# Shaping a helical minibinder against a helix-turn-helix protein

The target is a helix-turn-helix domain-containing protein from Bacteroidales, possibly just one domain of it: EAWLEWSRNIALSLVEYMESNGLNRNGLAERLGGSPQYISKILSGKVNFSFKSIAELEQKLNIKLLDVLELA

The starting design is an 80-residue minibinder: EKFPKKEKKFSKRILKLLSRLKKKYSKPALDSIKKYYKKFLKKKDYEKAFKLALSFIIAVIDYPEDPKKGEKILEKILKQ

The predicted pose of the binder on its target:
């Protein structure tokens, strides 16, 4: 399903961010103000993100997650 | 046979991450992940390819001093 592809793309982008910034899941949780369990969930590639939550992730991490051309 | 454009871009990103992490785990583990990741892509089993690669990468990031964690994840996924 297309939303699963989008979820996996977001998860991969977050892992790329972690690798580039030397963060493990605990470190990402601290930056997002969440728990390691929350991080494990959003990295599963099976989360139906709202546009609002995507925007919050982009703002908190100063990254681009949503690219309309890449989501097609 | 060519992969869909977005799957080709996605797999390129995963392989790049695996290469950037090669200093943090054994070369045989890296070669094994790349081998099976490519096998799943050829079978068009994109979900298993994703699960294999990303679970291994996350384990390496979380447990940089325990490369066996990533290898155990590989074994578990391949038995499915």

The site is largely helical. The target's nonpolar Leu12, Val15 and Leu43 lie among acidic Glu5, Glu16 and Glu19 and basic Arg8 and Arg25, with loop residues Asn24 and Gly45 alongside. Binder helix 1 follows the target from Glu5 to Glu19, while binder helix 3 reaches the target's Val15, Arg25 and Leu43.

Nothing here rests on binding measurements; every structure and outcome is a prediction. Each step mutates the running best binder and is compared with it.

## Helix 1 and the scaffold behind it

Step 1. K6F/F10Q/R20W likely makes the binder looser than the starting design. Lys6 trades its salt bridge with target Glu5 for phenylalanine packing against target Glu5 and Trp6. Phe10 lies against target Arg8, Asn9 and Leu12, whereas Gln10 only hydrogen-bonds to that asparagine. Trp20 touches and hydrogen-bonds to target Glu19 but cannot pair with its charge, and binder Glu47 also loses its salt bridge to target Arg8. The new contacts apparently fail to repay these losses, though no single mutation can be blamed.

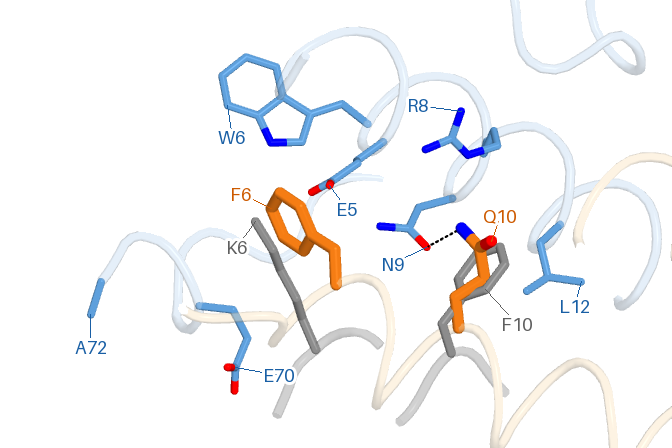
F10Q and K6F, with old side chains in gray, new ones in orange, and target residues including Glu5, Trp6, Arg8, Asn9 and Leu12 in blue. Each close-up shows one of several predicted models, with close polar atoms joined by dashes; some don't hold up in repeat predictions, and the text doesn't count them.

Step 2. There is reason to expect that I33A makes binding stronger. Position 33 is in binder helix 2, where neither isoleucine nor alanine keeps contact with the target. Elsewhere, binder Ile61 gains packing against target Glu19, so the smaller side chain may let the helices settle differently. I33A is carried forward.

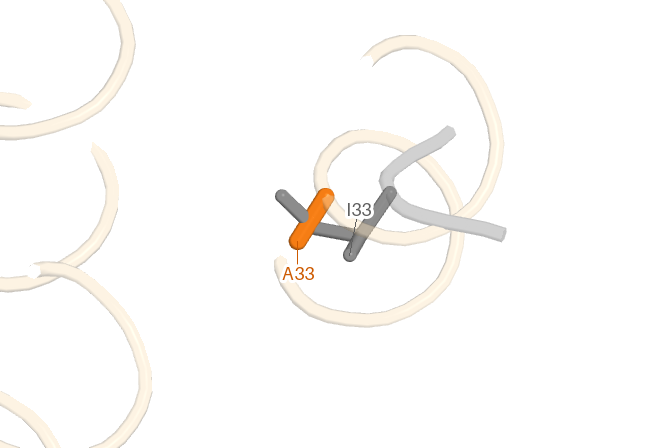
I33A, with no target residue near enough to be drawn.

Step 3. The S11G change is predicted to hurt binding. Neither residue at this helix 1 position steadily touches the target, so contacts do not explain the result. Glycine favors helices poorly and may loosen the segment carrying binder Phe10, Arg13 and Ile14.

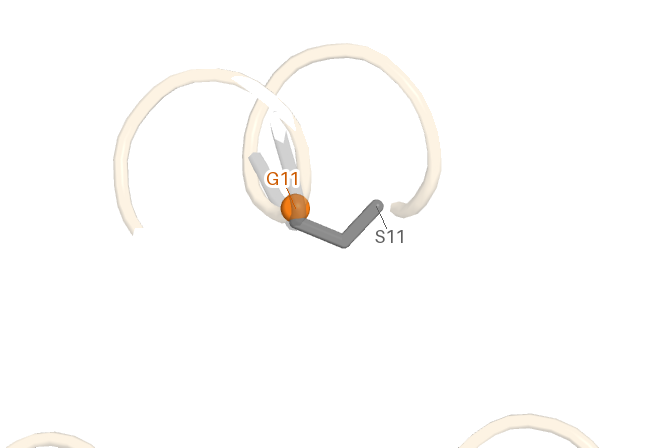
S11G, with no target residue within drawing range.

Step 4. In terms of predicted binding, K6R leaves the binder on par with the running best. Lysine and arginine both form a salt bridge from helix 1 to target Glu5, suggesting that either positive group serves. The mutation is not adopted at this step.

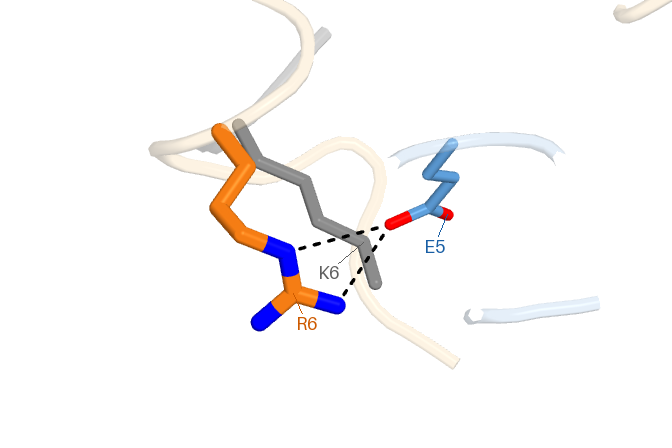
K6R beside target Glu5.

## Helix 3, from target Arg8 to Arg25

Step 5. With L54E/I58T/I61T, predicted affinity is greatly diminished versus the running best. Leu54 rests on target Leu12 and Val15, while Glu54 meets target Leu43 instead. Ile58 covers target Val15, Arg25 and Leu43, but Thr58 only grazes the latter two. Ile61's packing against target Glu19 and Asn24 likewise gives way to faint contacts. Binder Phe50 and Ile57 pick up target Ala11 and Val15, respectively, yet making this nonpolar face polar probably costs much more.

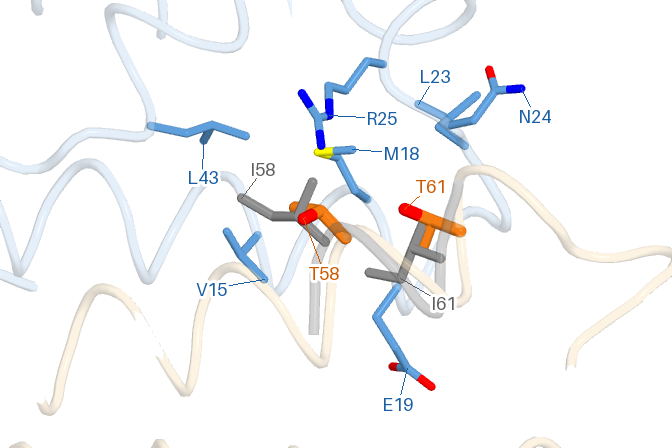
I61T and I58T among target Val15, Glu19, Asn24, Arg25 and Leu43.

Step 6. K6R/A29S/L54I is expected to give a tighter binder than the running best. Arg6 here only brushes target Glu5, where lysine formed a salt bridge, and position 29 in helix 2 has no steady target contact before or after. Ile54 keeps target Val15 but releases target Leu12, and binder Ile58 loses its own contact with that valine. These thinner contacts do not explain the gain, and the credit cannot be assigned to one mutation. All three are carried forward.

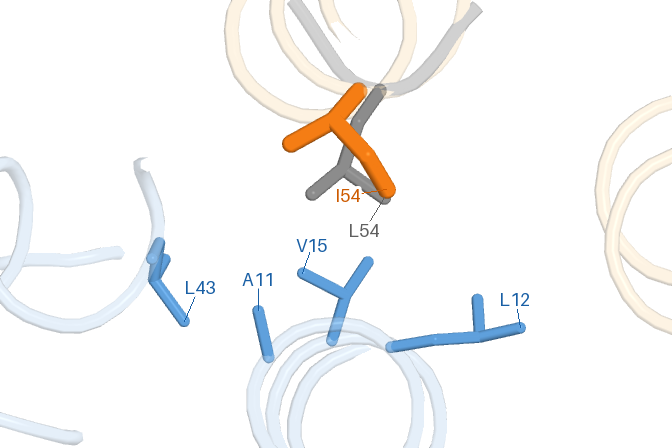
L54I near target Ala11, Leu12, Val15 and Leu43.

Step 7. There is reason to expect that F50M makes binding much weaker. Phe50 in helix 3 lies against target Arg8 and Gly45, and methionine retains only the arginine, although binder Ile57 gains target Val15. Glycine leaves its backbone exposed, and a flat, rigid ring plausibly covers that surface better than a flexible chain.

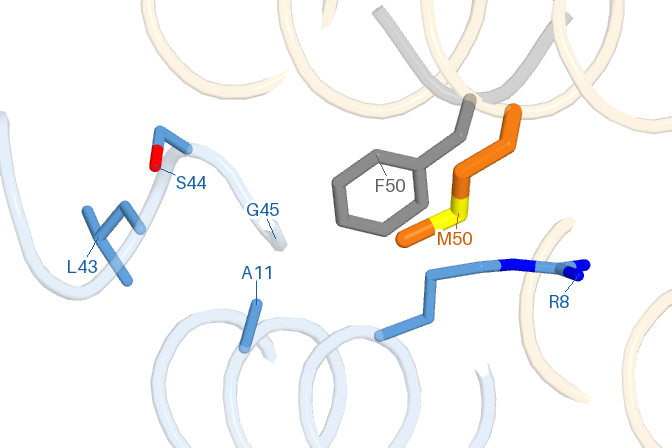
F50M with target Arg8, Ala11, Leu43, Ser44 and Gly45.

Step 8. The D62F change is predicted to hurt binding severely. Asp62 in helix 3 holds target Arg25 through packing, a salt bridge and a hydrogen bond to its backbone. Phenylalanine touches target Met18, Asn24 and Arg25 but can make neither polar interaction. Binder Ile58 and Ile61 also lose their packing against target Arg25 and Asn24, respectively. Added bulk seems a poor substitute for a well-placed carboxylate.

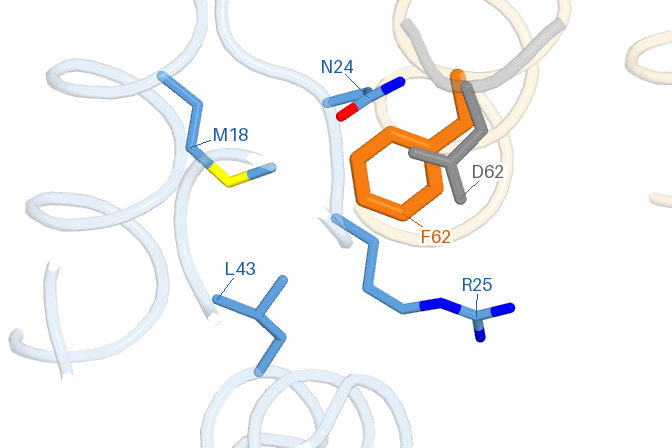
D62F with target Met18, Asn24, Arg25 and Leu43.

Step 9. In modelled binding, L17P/F50Y/I58V makes the binder far inferior to the running best. Leu17 in helix 1 leans on target Glu19, which proline hardly reaches. Val58 keeps target Arg25 but loses target Leu43. Tyr50 preserves the ring's contacts, adds target Ser44 and hydrogen-bonds to the backbone of target Leu43, while binder Arg13 gains a bond to the backbone of target Asn9. Proline, which lacks the amide hydrogen a helix needs, is a natural suspect, but tyrosine's own effect remains unknown.

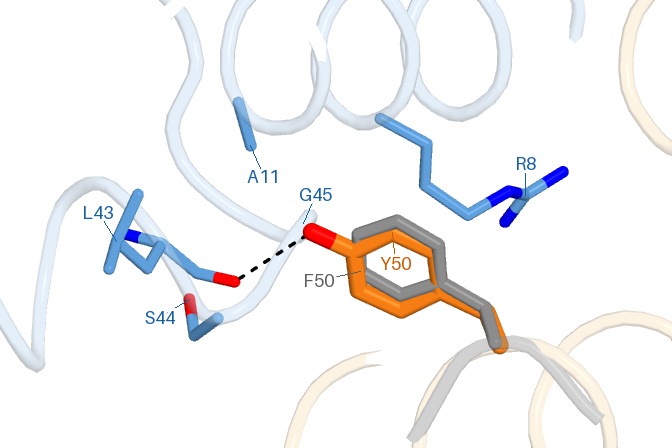
F50Y with target Arg8, Ala11, Leu43, Ser44 and Gly45.

Step 10. With I61T, computed affinity is diminished versus the running best. Ile61 sits against target Glu19 and Asn24, whereas the smaller, polar threonine merely skims the asparagine. Binder Phe50 gains target Ala11, apparently without compensating. Tested alone, this mutation from step 5 suggests that nonpolar bulk is useful even against polar residues, whose side chains also offer carbon surface.

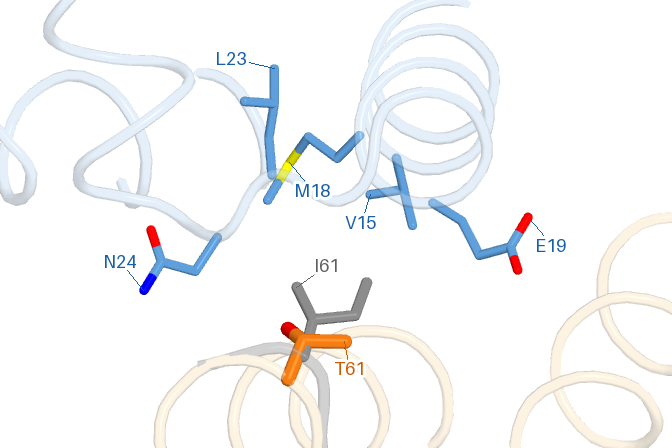
I61T near target Val15, Met18, Glu19, Leu23 and Asn24.

## The charged contacts and their neighbors

Step 11. E7Q likely makes the binder tighter than the running best. Neither Glu7 nor Gln7 in helix 1 holds a steady target contact, so there is no direct explanation. In the starting design, however, Glu7 lies near target Glu5, and a neutral amide may ease repulsion between like charges. E7Q is carried forward.

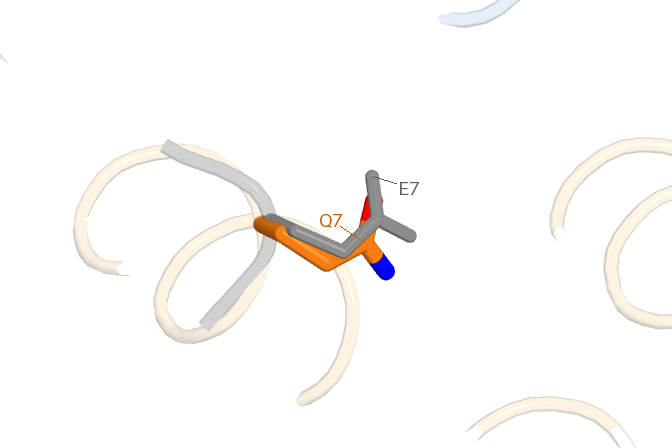
E7Q, with no target residue close enough to appear.

Step 12. There is reason to expect that E1D/R13E/E47N makes binding far weaker. Arg13 in helix 1 hydrogen-bonds to target Asn9 and Ser13, lies across target Leu12 and pairs with target Glu16. Glu13 gives all this up and puts a negative charge beside that glutamate, probably the main cost, although it is not tested alone. Position 1, in a loop, stays clear of the target. In helix 3, Asn47 replaces glutamate's glancing contacts with a hydrogen bond to target Arg8.

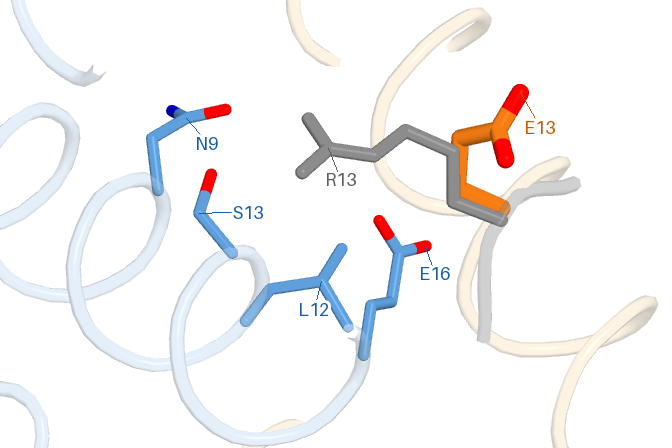
R13E facing target Asn9, Leu12, Ser13 and Glu16.

Step 13. The R13K/L17V/I58Y change is predicted to hurt binding greatly. It alters Arg13's network, Leu17's contact with target Glu19 and Ile58's fit against target Arg25 and Leu43. The mutant cannot be placed reliably on the target, so its contacts are unknown. Shorter side chains on helix 1 and a bulkier one on helix 3 could each contribute.

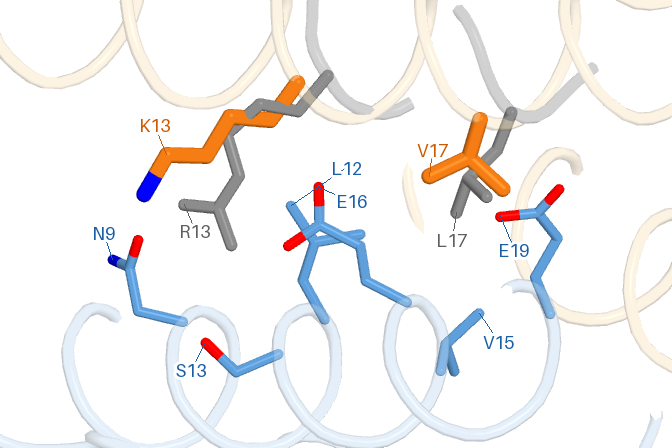
R13K and L17V with target Asn9, Leu12, Ser13, Val15, Glu16 and Glu19.

Step 14. In predicted binding, F3H puts the binder on par with the running best. Phe3 in helix 1 touches target Glu5, while histidine makes no lasting contact, so this peripheral packing seems to matter little. Phe3 stays.

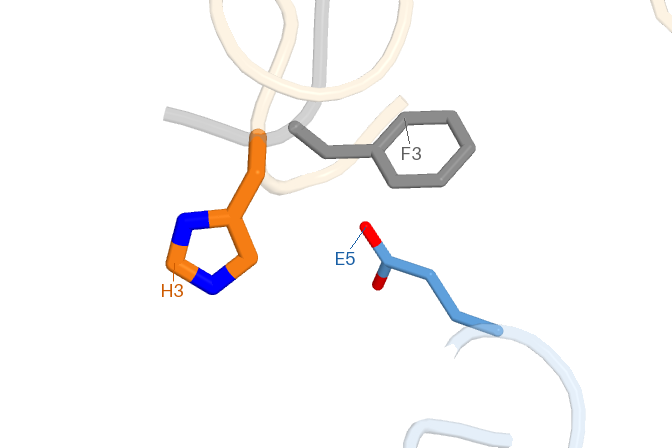
F3H beside target Glu5.

Step 15. With R6K/S29T/I54L, expected affinity falls far below that of the running best. Arg6, which by now forms a salt bridge with target Glu5, gives way to a lysine with no steady contact. Position 29 stays off the target. Leu54 adds target Leu12 to its Val15 contact, and binder Ile58 regains that valine. This nearly reverses step 6, and both comparisons favor binder Arg6, Ser29 and Ile54 as a set, even though leucine touches more of the target.

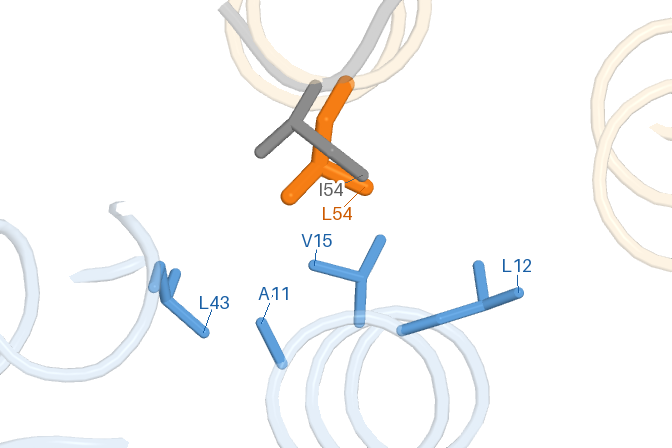
I54L near target Ala11, Leu12, Val15 and Leu43.

Step 16. D62M is predicted to give a much looser binder than the running best. Methionine still lies against target Arg25, and binder Ile57 gains target Val15, but aspartate's salt bridge and backbone hydrogen bond disappear. Together with D62F, this suggests that the position depends on polar interactions that packing cannot replace.

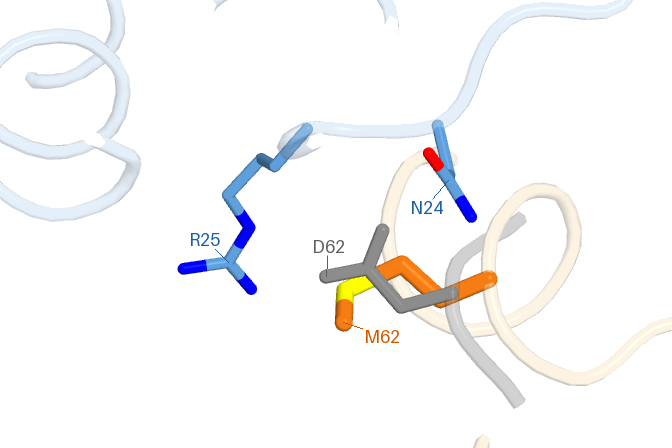
D62M beside target Asn24 and Arg25.

## The whole interface

The overall best design comes from step 11 and carries K6R/E7Q/A29S/I33A/L54I. Its interface is modelled with confidence, and it is predicted to bind far better than the starting design.

Its sequence is: EKFPKRQKKFSKRILKLLSRLKKKYSKPSLDSAKKYYKKFLKKKDYEKAFKLAISFIIAVIDYPEDPKKGEKILEKILKQ

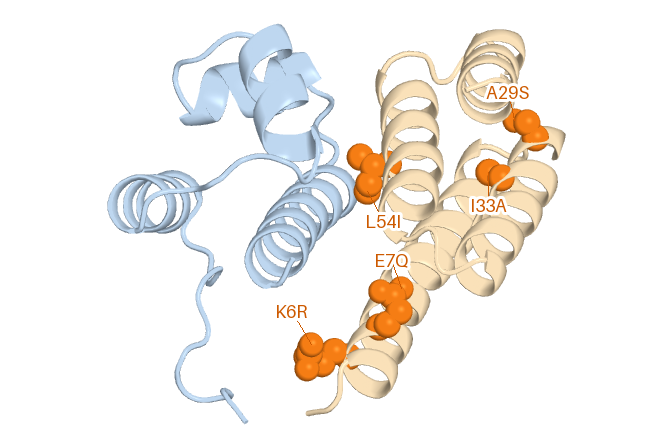
The final complex, with the target in pale blue, the binder in pale orange and side chains that differ from the start as orange spheres.

On binder helix 1, the predictions favor positive side chains facing the target's acids: Arg6, Arg13 and Arg20 pair with target Glu5, Glu16 and Glu19, respectively. Between them, binder Phe10 and Ile14 cover target Leu12, and binder Leu17 rests on target Glu19.

On binder helix 3, single mutations support an aromatic ring at 50 against target Arg8 and Gly45, a nonpolar side chain at 61 against target Asn24, and aspartate at 62 to hold target Arg25. Support for isoleucine at 54, against target Val15, and at 58, against target Arg25 and Leu43, comes only from combined mutations. Away from direct contact, the predictions prefer neutral Gln7 and small Ala33 in the binder.

They argue against nonpolar replacements for binder Asp62, methionine at 50, a more polar helix 3 face and glycine at 11. With less certainty, because other mutations accompany them, they also disfavor an acid at 13 and proline at 17.